The target is guanylate kinase from Lactobacillaceae.

Target sequence: MDAKKLIVITGPSGSGKTSLRDYVIDKYHAAKVITHTTRAPRDGEQNGIDYYFENNESFNQLHLLEHVEYSHAKYGSSMEGINEAWNKNDLAIIVLDTLGAATYKEKLGDQAIVLFVQVNDPVILRERMIKRGDDIERVNQRICSNEYKRDIEIPDNLKDVSTIIENNDWQKAQKQVDELIKTI

Starting minibinder: MEFDPDEFRELASFGQRNGFSDEEIEVFFDYLAERGITSEEQLEANASDIYELIALFEEVARQYDLALAR

Predicted structure:
């Protein structure tokens, strides 16, 4: 049984993934996995805090788990970054898209604890959209559409390997994560 | 103020998977920065689902193309 665990938070846009990550960091002192980039640091960015700033040679030597190339710069997460996080705390944490989360589960097995965060209560979704000022008729049509429902559903490759966190109520979502961490 | 690195990578990957060029994605991030949108939560106030987000990418790309044509 490996004591080192990585919480992988994923889910649709707007589900509260980063807020949940920050909650776990604040309460459990989870070590955030620092990711890598080949772009130059901007004012106020610090190596080892915002990113590990790499050149092309050092980036290519990384054992990447996922990456994107964008505007002539590379961005990615690595086993090296995960191990640096695990040097700080046995519990590490990262936010990924669903493809990245599936890759992490495949590569890390039981060390990866995948949390799929969603808001699936149509009353809550409607209230948020109306509060934002959206047209009530468009909101109702959107929430009932098959395409919208498909887009917020957990992908098949994560269904059997993820814990669903329902962020319909923030305090209940926190409690659900607290109970999960007790079992790790 | 910058997007959180995790959110940035997710959003950039989203743009790529939905057929937007690197330039279109860069312009999109510039558009967000100009409006003080630097988080997923703030972005949701402007585009609450996948279809609205794609439409925003398209509108921003169109505005950029119009600016270049001048």
């Amino acid at each position: 049984m490996d004591a080192k665990k990585l919480i992988v938070i994923t889910g649709p846009s707007g589900s509260g993934k980063t807020s949940l990550r920050d909650y776990v960091i604040d309460k459990y002192h989870a070590a955030k996995v620092i990711t890598h980039t080949t772009r130059a640091p901007r004012d106020g960015e610090q190596n080892g805090i915002d990113y590990y700033f790499e050149n092309n040679e050092s980036f290519n030597q990384l054992h990447l788990l996922e990456h994107v190339e964008y505007s002539h710069a590379k961005y990615g997460s690595s086993m090296e970054g995960i191990n640096e996080a695990w040097n700080k705390n046995d519990l590490a944490i990262i936010v990924l898209d669903t493809l990245g989360a599936a890759t992490y589960k495949e590569k890390l097995g039981d060390q990866a604890i995948v949390l799929f965060v969603q808001v699936n209560d149509p009353v809550i979704l409607r209230e948020r959209m109306i509060k934002r000022g959206d047209d009530i008729e468009r909101v109702n049509q959107r929430i009932c559409s098959n395409e919208y429902k498909r887009d917020i559903e957990i992908p098949d490759n994560l269904k059997d390997v993820s814990t669903i966190i329902e962020n319909n109520d923030w305090q209940k979502a926190q409690k659900q994560v607290d109970e999960l961490i007790k079992t790790i | 103020m910058e997007f959180d690195p995790d959110e940035f990578r997710e959003l950039a990957s989203f743009g790529q998977r939905n057929g937007f060029s690197d330039e279109e994605i860069e312009v999109f991030f510039d558009y967000l920065a100009e409006r003080g949108i630097t988080s997923e939560e703030q972005l949701e106030a402007n585009a609450s689902d996948i279809y609205e987000l794609i439409a925003l990418f398209e509108e921003v790309a169109r505005q950029y193309d119009l600016a270049l044509a001048r």

Every structure and binding verdict here is a prediction from a modelled interface, not a measurement.

## Step 1: binder positions 7 and 10

For the binder carrying E7->F + E10->L, association with the target was predicted to be strongly favored over the starting design, making it the running best. E10 had formed a salt bridge with target K17 but also lay against the acidic D97. L10 packed against both, plus target V95 and L96. Replacing a partly mismatched charge with a hydrophobic side chain plausibly helped, though the two substitutions were not separated. F7 gave up E7's hydrogen bond to target T18 and only grazed that residue.

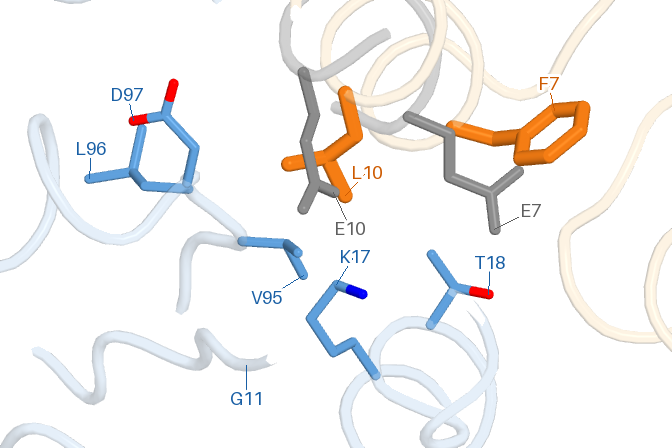
E10->L and E7->F near target K17, T18, V95, L96 and D97, with old side chains gray, new ones orange and target residues blue. Here and below, any dashes link polar atoms that lie close in one sampled model; the discussion ignores those that don't recur across predictions.

## Step 2: binder positions 13, 44 and 51

Looking at S13->I + E44->Q + Y51->L, the predicted verdict was favorable, and all three were carried forward. S13 had hardly reached target V68 and D97, whereas the larger I13 packed against both, probably extending the hydrophobic contact beside L10. Q44 stayed on target G14, with its backbone hydrogen bond moving there from G16. Binder position 51 traded contact with target Y148 for R142 and E147.

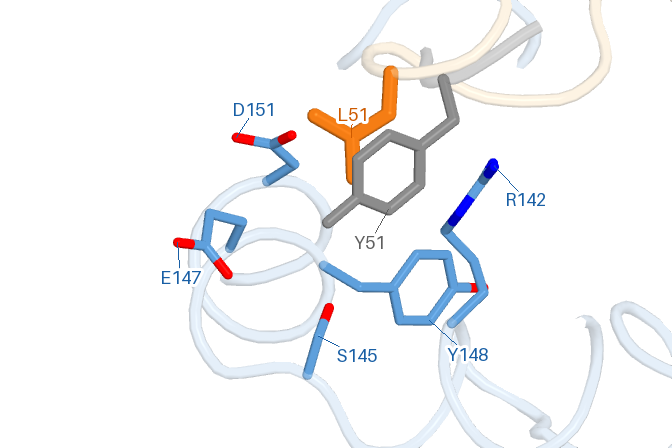
Y51->L beside target R142, E147, Y148 and D151.

## Step 3: binder positions 4 and 50 to 52

The D4->H + I50->Y + L51->Q + E52->K variant's predicted affinity sank far below the running best, with no reliable placement on the target. D4 had formed salt bridges with target R21 and K32, and E52 with R132 and R142. A lysine facing those last two arginines would be expected to repel them. Tyrosine may also have crowded I50's spot against target P12 and D151.

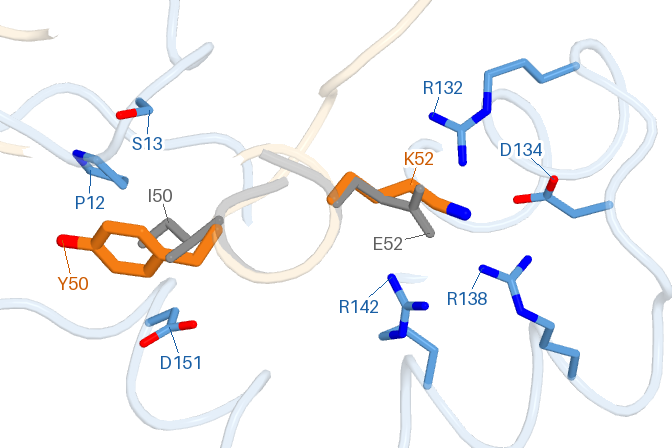
E52->K and I50->Y, overlaid on the earlier pose, near target P12, R132, R142 and D151.

## Step 4: binder positions 40 and 44

Introducing E40->R + Q44->L sharply lowered predicted affinity and left no trustworthy pose. E40 had hydrogen-bonded to the backbone of target G14, S15, K17 and T18 and paired with the charge on K17. This glycine-rich stretch is the kinase's phosphate-binding loop, whose backbone NH groups suit an anion, so arginine was likely a poor fit. Leucine also could not make Q44's hydrogen bond to target G14.

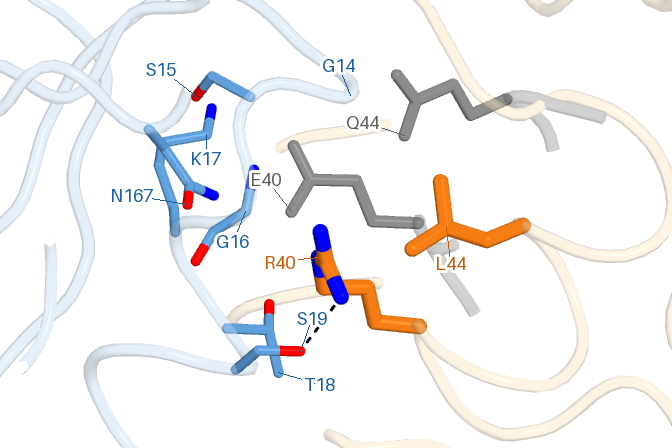
E40->R and Q44->L at the target stretch from G14 to S19.

## Step 5: binder positions 9, 16 and 51

With R9->L + Q16->R + L51->N, the prediction was far worse than the running best, and no dependable complex emerged. R9 had formed a salt bridge with target E66 and a hydrogen bond to the V95 backbone, neither of which a leucine side chain can supply. Q16's hydrogen bond to the target E69 backbone and L51's packing were also put at risk, so the cause remained open.

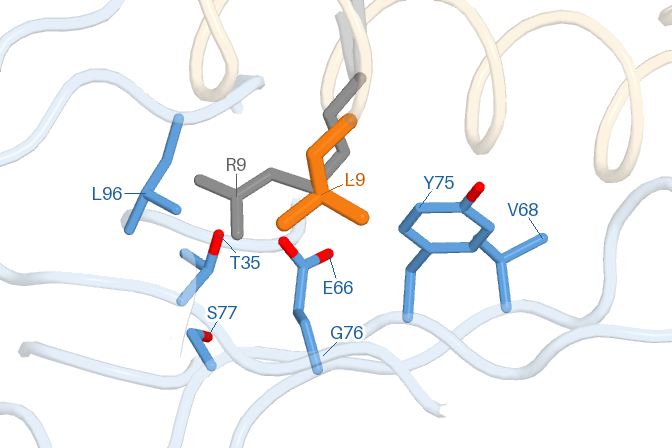
R9->L among target T35, E66, V68, Y75 and L96.

## Step 6: binder positions 6 and 16

With D6->S + Q16->D in place, the binder was predicted to bind far worse, and it adopted a different pose. D6 had paired with target R21 and packed on V95, while S6 held no lasting contact. D16 lost the hydrogen bond to target E69 and merely brushed V95. Both polar links may have helped to position helix 1.

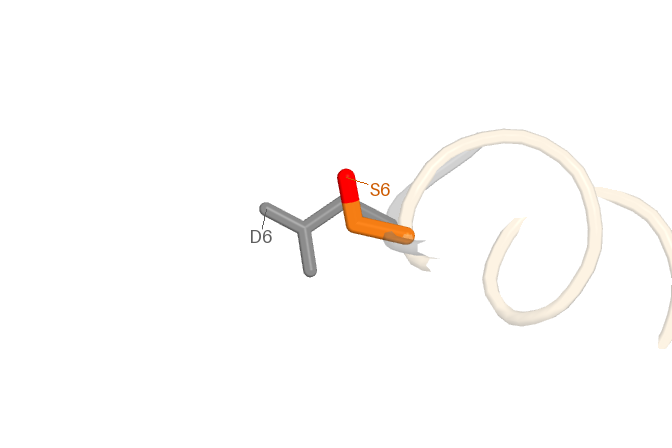
D6->S, with the old binder overlaid on the new pose and no target residue near enough to draw.

## Step 7: binder positions 8, 17, 51 and 53

For the binder carrying F8->V + R17->E + L51->M + L53->G, predicted association was heavily disfavored relative to the running best. R17's salt bridge with target D97 turned into a close pairing of like charges. The smaller V8 lost F8's packing against target Y70 and Y75, and M51 made only glancing contacts. L53 had touched the target very little, but glycine may have destabilized helix 4.

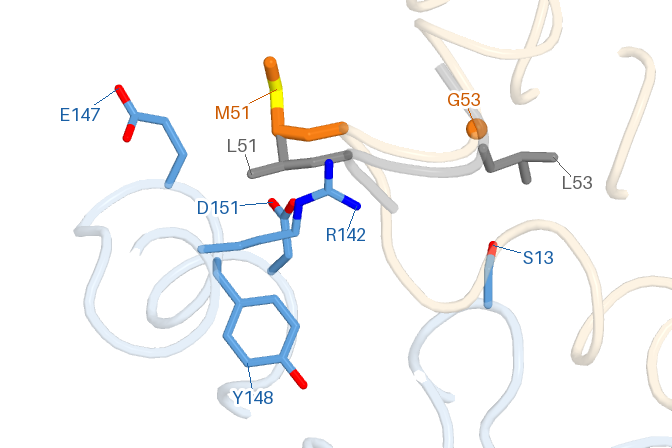
L51->M and L53->G near target S13, R142, E147 and D151.

## Step 8: binder positions 6, 26, 29 and 48

Looking at D6->W + E26->Y + F29->Y + S48->E, the computed verdict was very unfavorable, with no credible pose. Tryptophan removed the charge that had paired with target R21 and added considerable bulk. Binder E26 and F29 had both contacted target Y70, through a backbone hydrogen bond and packing respectively, while S48 had contributed little. D6 was a reasonable suspect, having also been replaced in step 6.

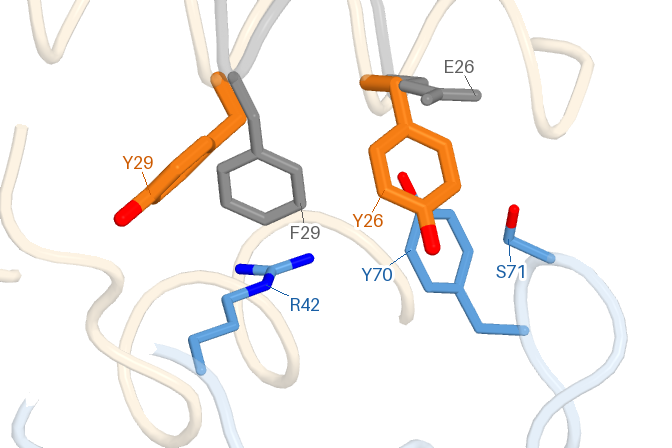
E26->Y and F29->Y, overlaid on the earlier pose, near target R42, Y70 and S71.

## Step 9: binder positions 8 and 9

The F8->M + R9->K variant's predicted affinity fell well below the running best, and its placement was unresolved. Methionine stayed hydrophobic but lacked the ring that had packed against target Y70 and Y75. Lysine kept the charge but lacked arginine's reach and branched head, which had linked target E66 and the V95 backbone. Shape apparently mattered at one or both positions.

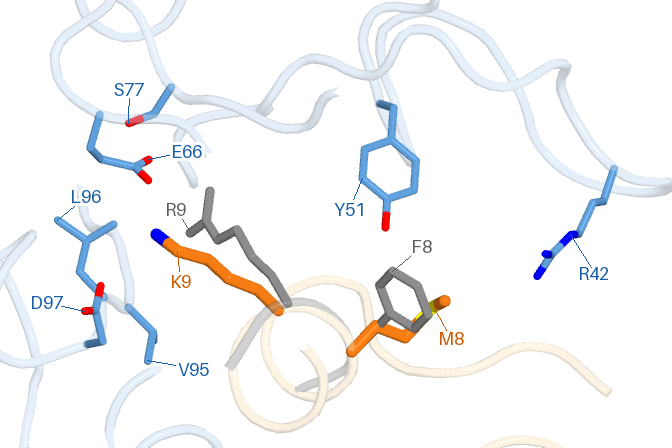
R9->K and F8->M, overlaid on the earlier pose, near target Y51, E66, V95 and D97.

## Step 10: binder positions 12 and 46

Introducing A12->I + N46->I raised predicted affinity, giving a new running best. A12 had reached only target Y70, whereas I12 packed against V68, Y70 and Y75, a hydrophobic patch suited to a branched side chain. Binder position 46 had no persistent contact before or after. That made I12 the likelier contributor, though an indirect effect of I46 could not be excluded.

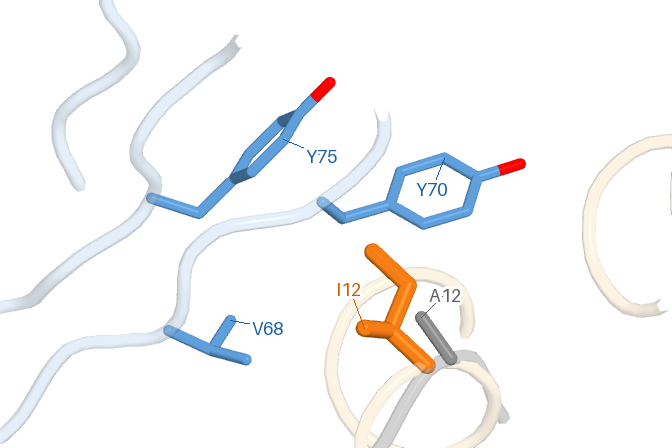
A12->I against target V68, Y70 and Y75.

## Step 11: binder positions 5 and 26

With P5->F + E26->Y, the prediction was worse than the running best. F5 kept proline's contact with target Y51 and added D50, and Y26 kept the backbone hydrogen bond to target Y70. Nearby, binder D4 lost its salt bridge with target K32, and binder E2 left target E45. The larger ring may have displaced the binder's N-terminus, but the contacts did not clearly explain the drop.

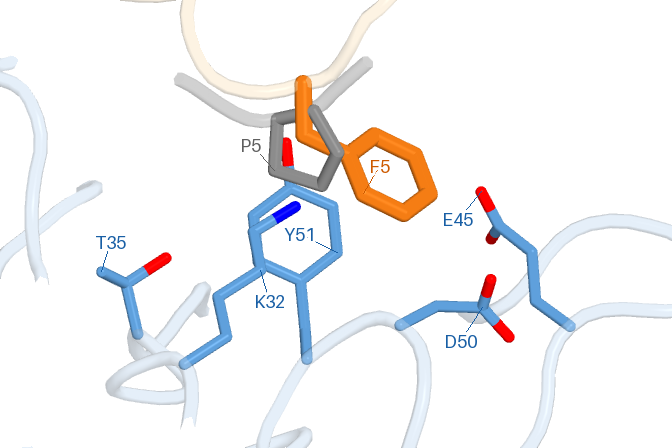
P5->F near target K32, E45, D50 and Y51.

## Step 12: binder positions 5, 40, 49 and 52

With P5->F + E40->W + D49->T + E52->Y in place, the binder was expected to bind much worse, and no convincing pose was found. Three acidic side chains disappeared together. E40 had been hydrogen-bonded to target K17 and T18, E52 had paired with target R132, and D49 had rested on target Y148. As in step 4, a large residue without negative charge probably could not fill E40's role.

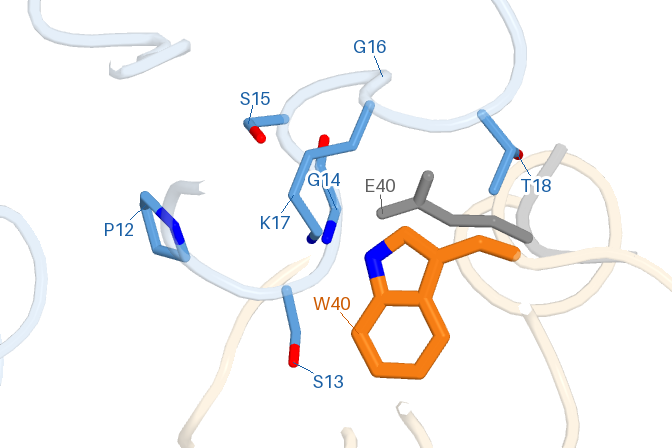
E40->W, overlaid on the earlier pose, at the target stretch from P12 to T18.

## Step 13: binder positions 5 and 17

For the binder carrying P5->A + R17->M, modelled association was strongly disfavored relative to the running best, and the pose changed. A5 lost proline's packing on target Y51. R17 had paired with target D97 and packed on L99, but M17 ended up by target Y51, Y75 and G76. Together with step 7, this suggested that the positive charge helped hold helix 1 in place.

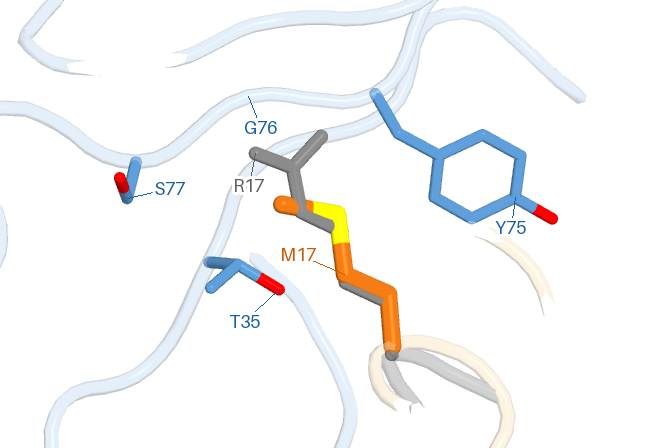
R17->M near target T35, Y75, G76 and S77, with the old binder overlaid on the new pose.

## Step 14: binder positions 4, 6, 17 and 50

Looking at D4->I + D6->Y + R17->I + I50->Y, the predicted verdict was strongly unfavorable, with no reliable docking. The first three substitutions removed the charges that had paired with target R21, K32 and D97. Tyrosine again added bulk where I50 had met target P12 and D151. Hydrophobic replacements seemed poorly suited to these complementary charge pairs.

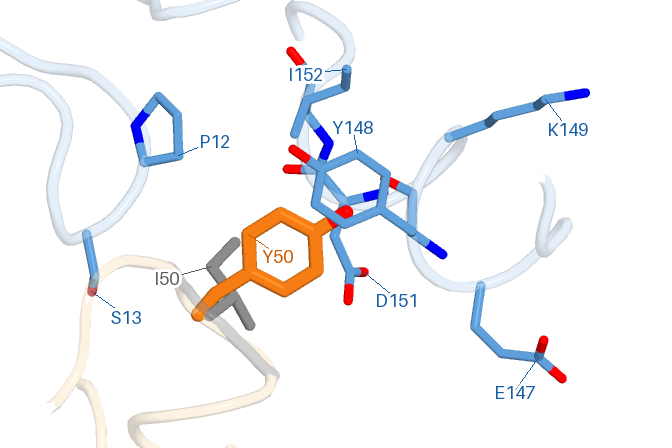
I50->Y, overlaid on the earlier pose, near target P12, S13, Y148 and D151.

## Step 15: binder positions 2, 8 and 34

The E2->G + F8->P + E34->A variant's computed affinity dropped far below the running best. P8 lost the packing against target Y70 and Y75, and proline may also have distorted helix 1. G2 gave up E2's hydrogen bond to the target E45 backbone, although it also removed a negative charge near E45 and D50. Binder position 34 had no stable contact either way.

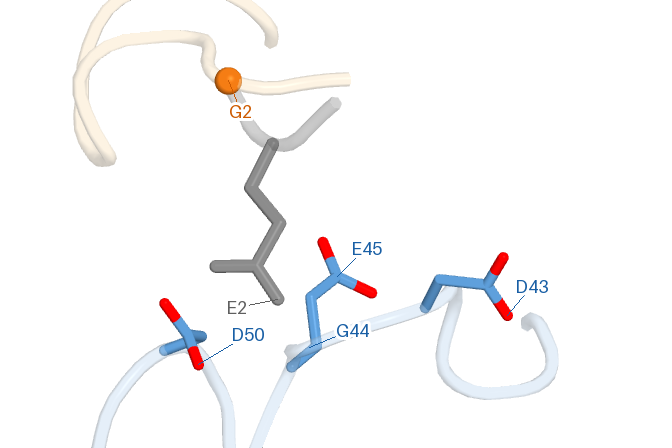
E2->G near target D43, G44, E45 and D50.

## Step 16: binder positions 44, 48, 50 and 51

Introducing Q44->T + S48->Q + I50->P + L51->Q raised predicted affinity, and all four were kept. Q48 exchanged a hydrogen bond to target R132 for packing on L125 and R128. Q51 stayed against target R142 and gained a hydrogen bond to D151, so glutamine here was probably not the problem in step 3. P50 retained contact with target P12 and D151, at the start of helix 4 where proline is usually tolerated. T44 still touched target G14, without the hydrogen bond.

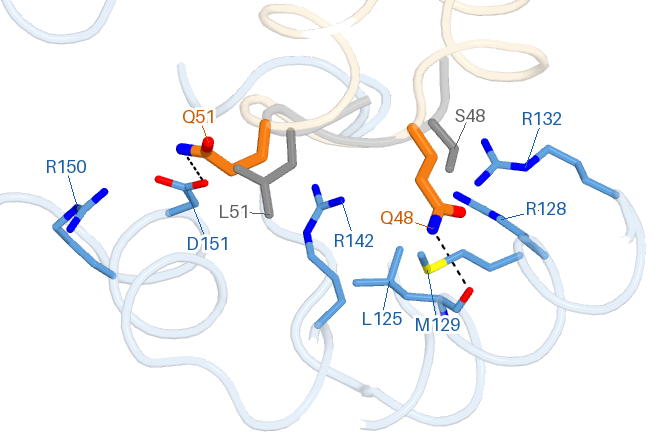
L51->Q and S48->Q near target L125, R128, R132, R142 and D151.

## What the target wants

The step 16 design was the overall best, predicted to bind far better than the start through a confidently modelled interface.

Final minibinder: MEFDPDFFRLLIIFGQRNGFSDEEIEVFFDYLAERGITSEEQLTAIAQDPQELIALFEEVARQYDLALAR

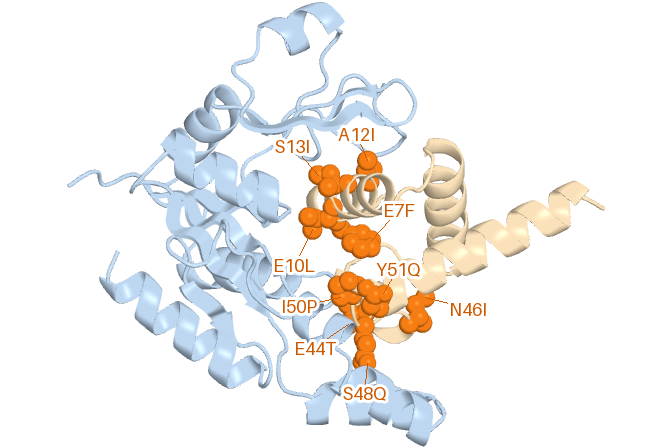
The final complex, with the target pale blue, the binder pale orange and side chains that differ from the start as orange spheres.

No substitution was tested alone, so preferences at single positions are inferences. The predictions favor a hydrophobic face on binder helix 1: an aromatic F8 and branched I12 against target Y70 and Y75, I13 against V68, and L10 against K17, L96 and D97. Binder I25 and F29 add further packing on target Y70.

Around that face, they favor matched charges: binder R9 and R17 for target E66 and D97, acidic D4 and D6 for R21, E40 for the loop around K17, and E52 for R132. Binder Q16 supplies a hydrogen bond to the target E69 backbone. Near helix 4, the favored combination is a compact residue at binder position 50, glutamines at 48 and 51, and threonine at 44.

The predictions argue against removing or reversing those charges, replacing binder F8 or P5, or putting tyrosine at position 50. Added hydrophobic bulk looked most useful where a small side chain fell short of a nonpolar patch, and least useful where it displaced a well-matched salt bridge.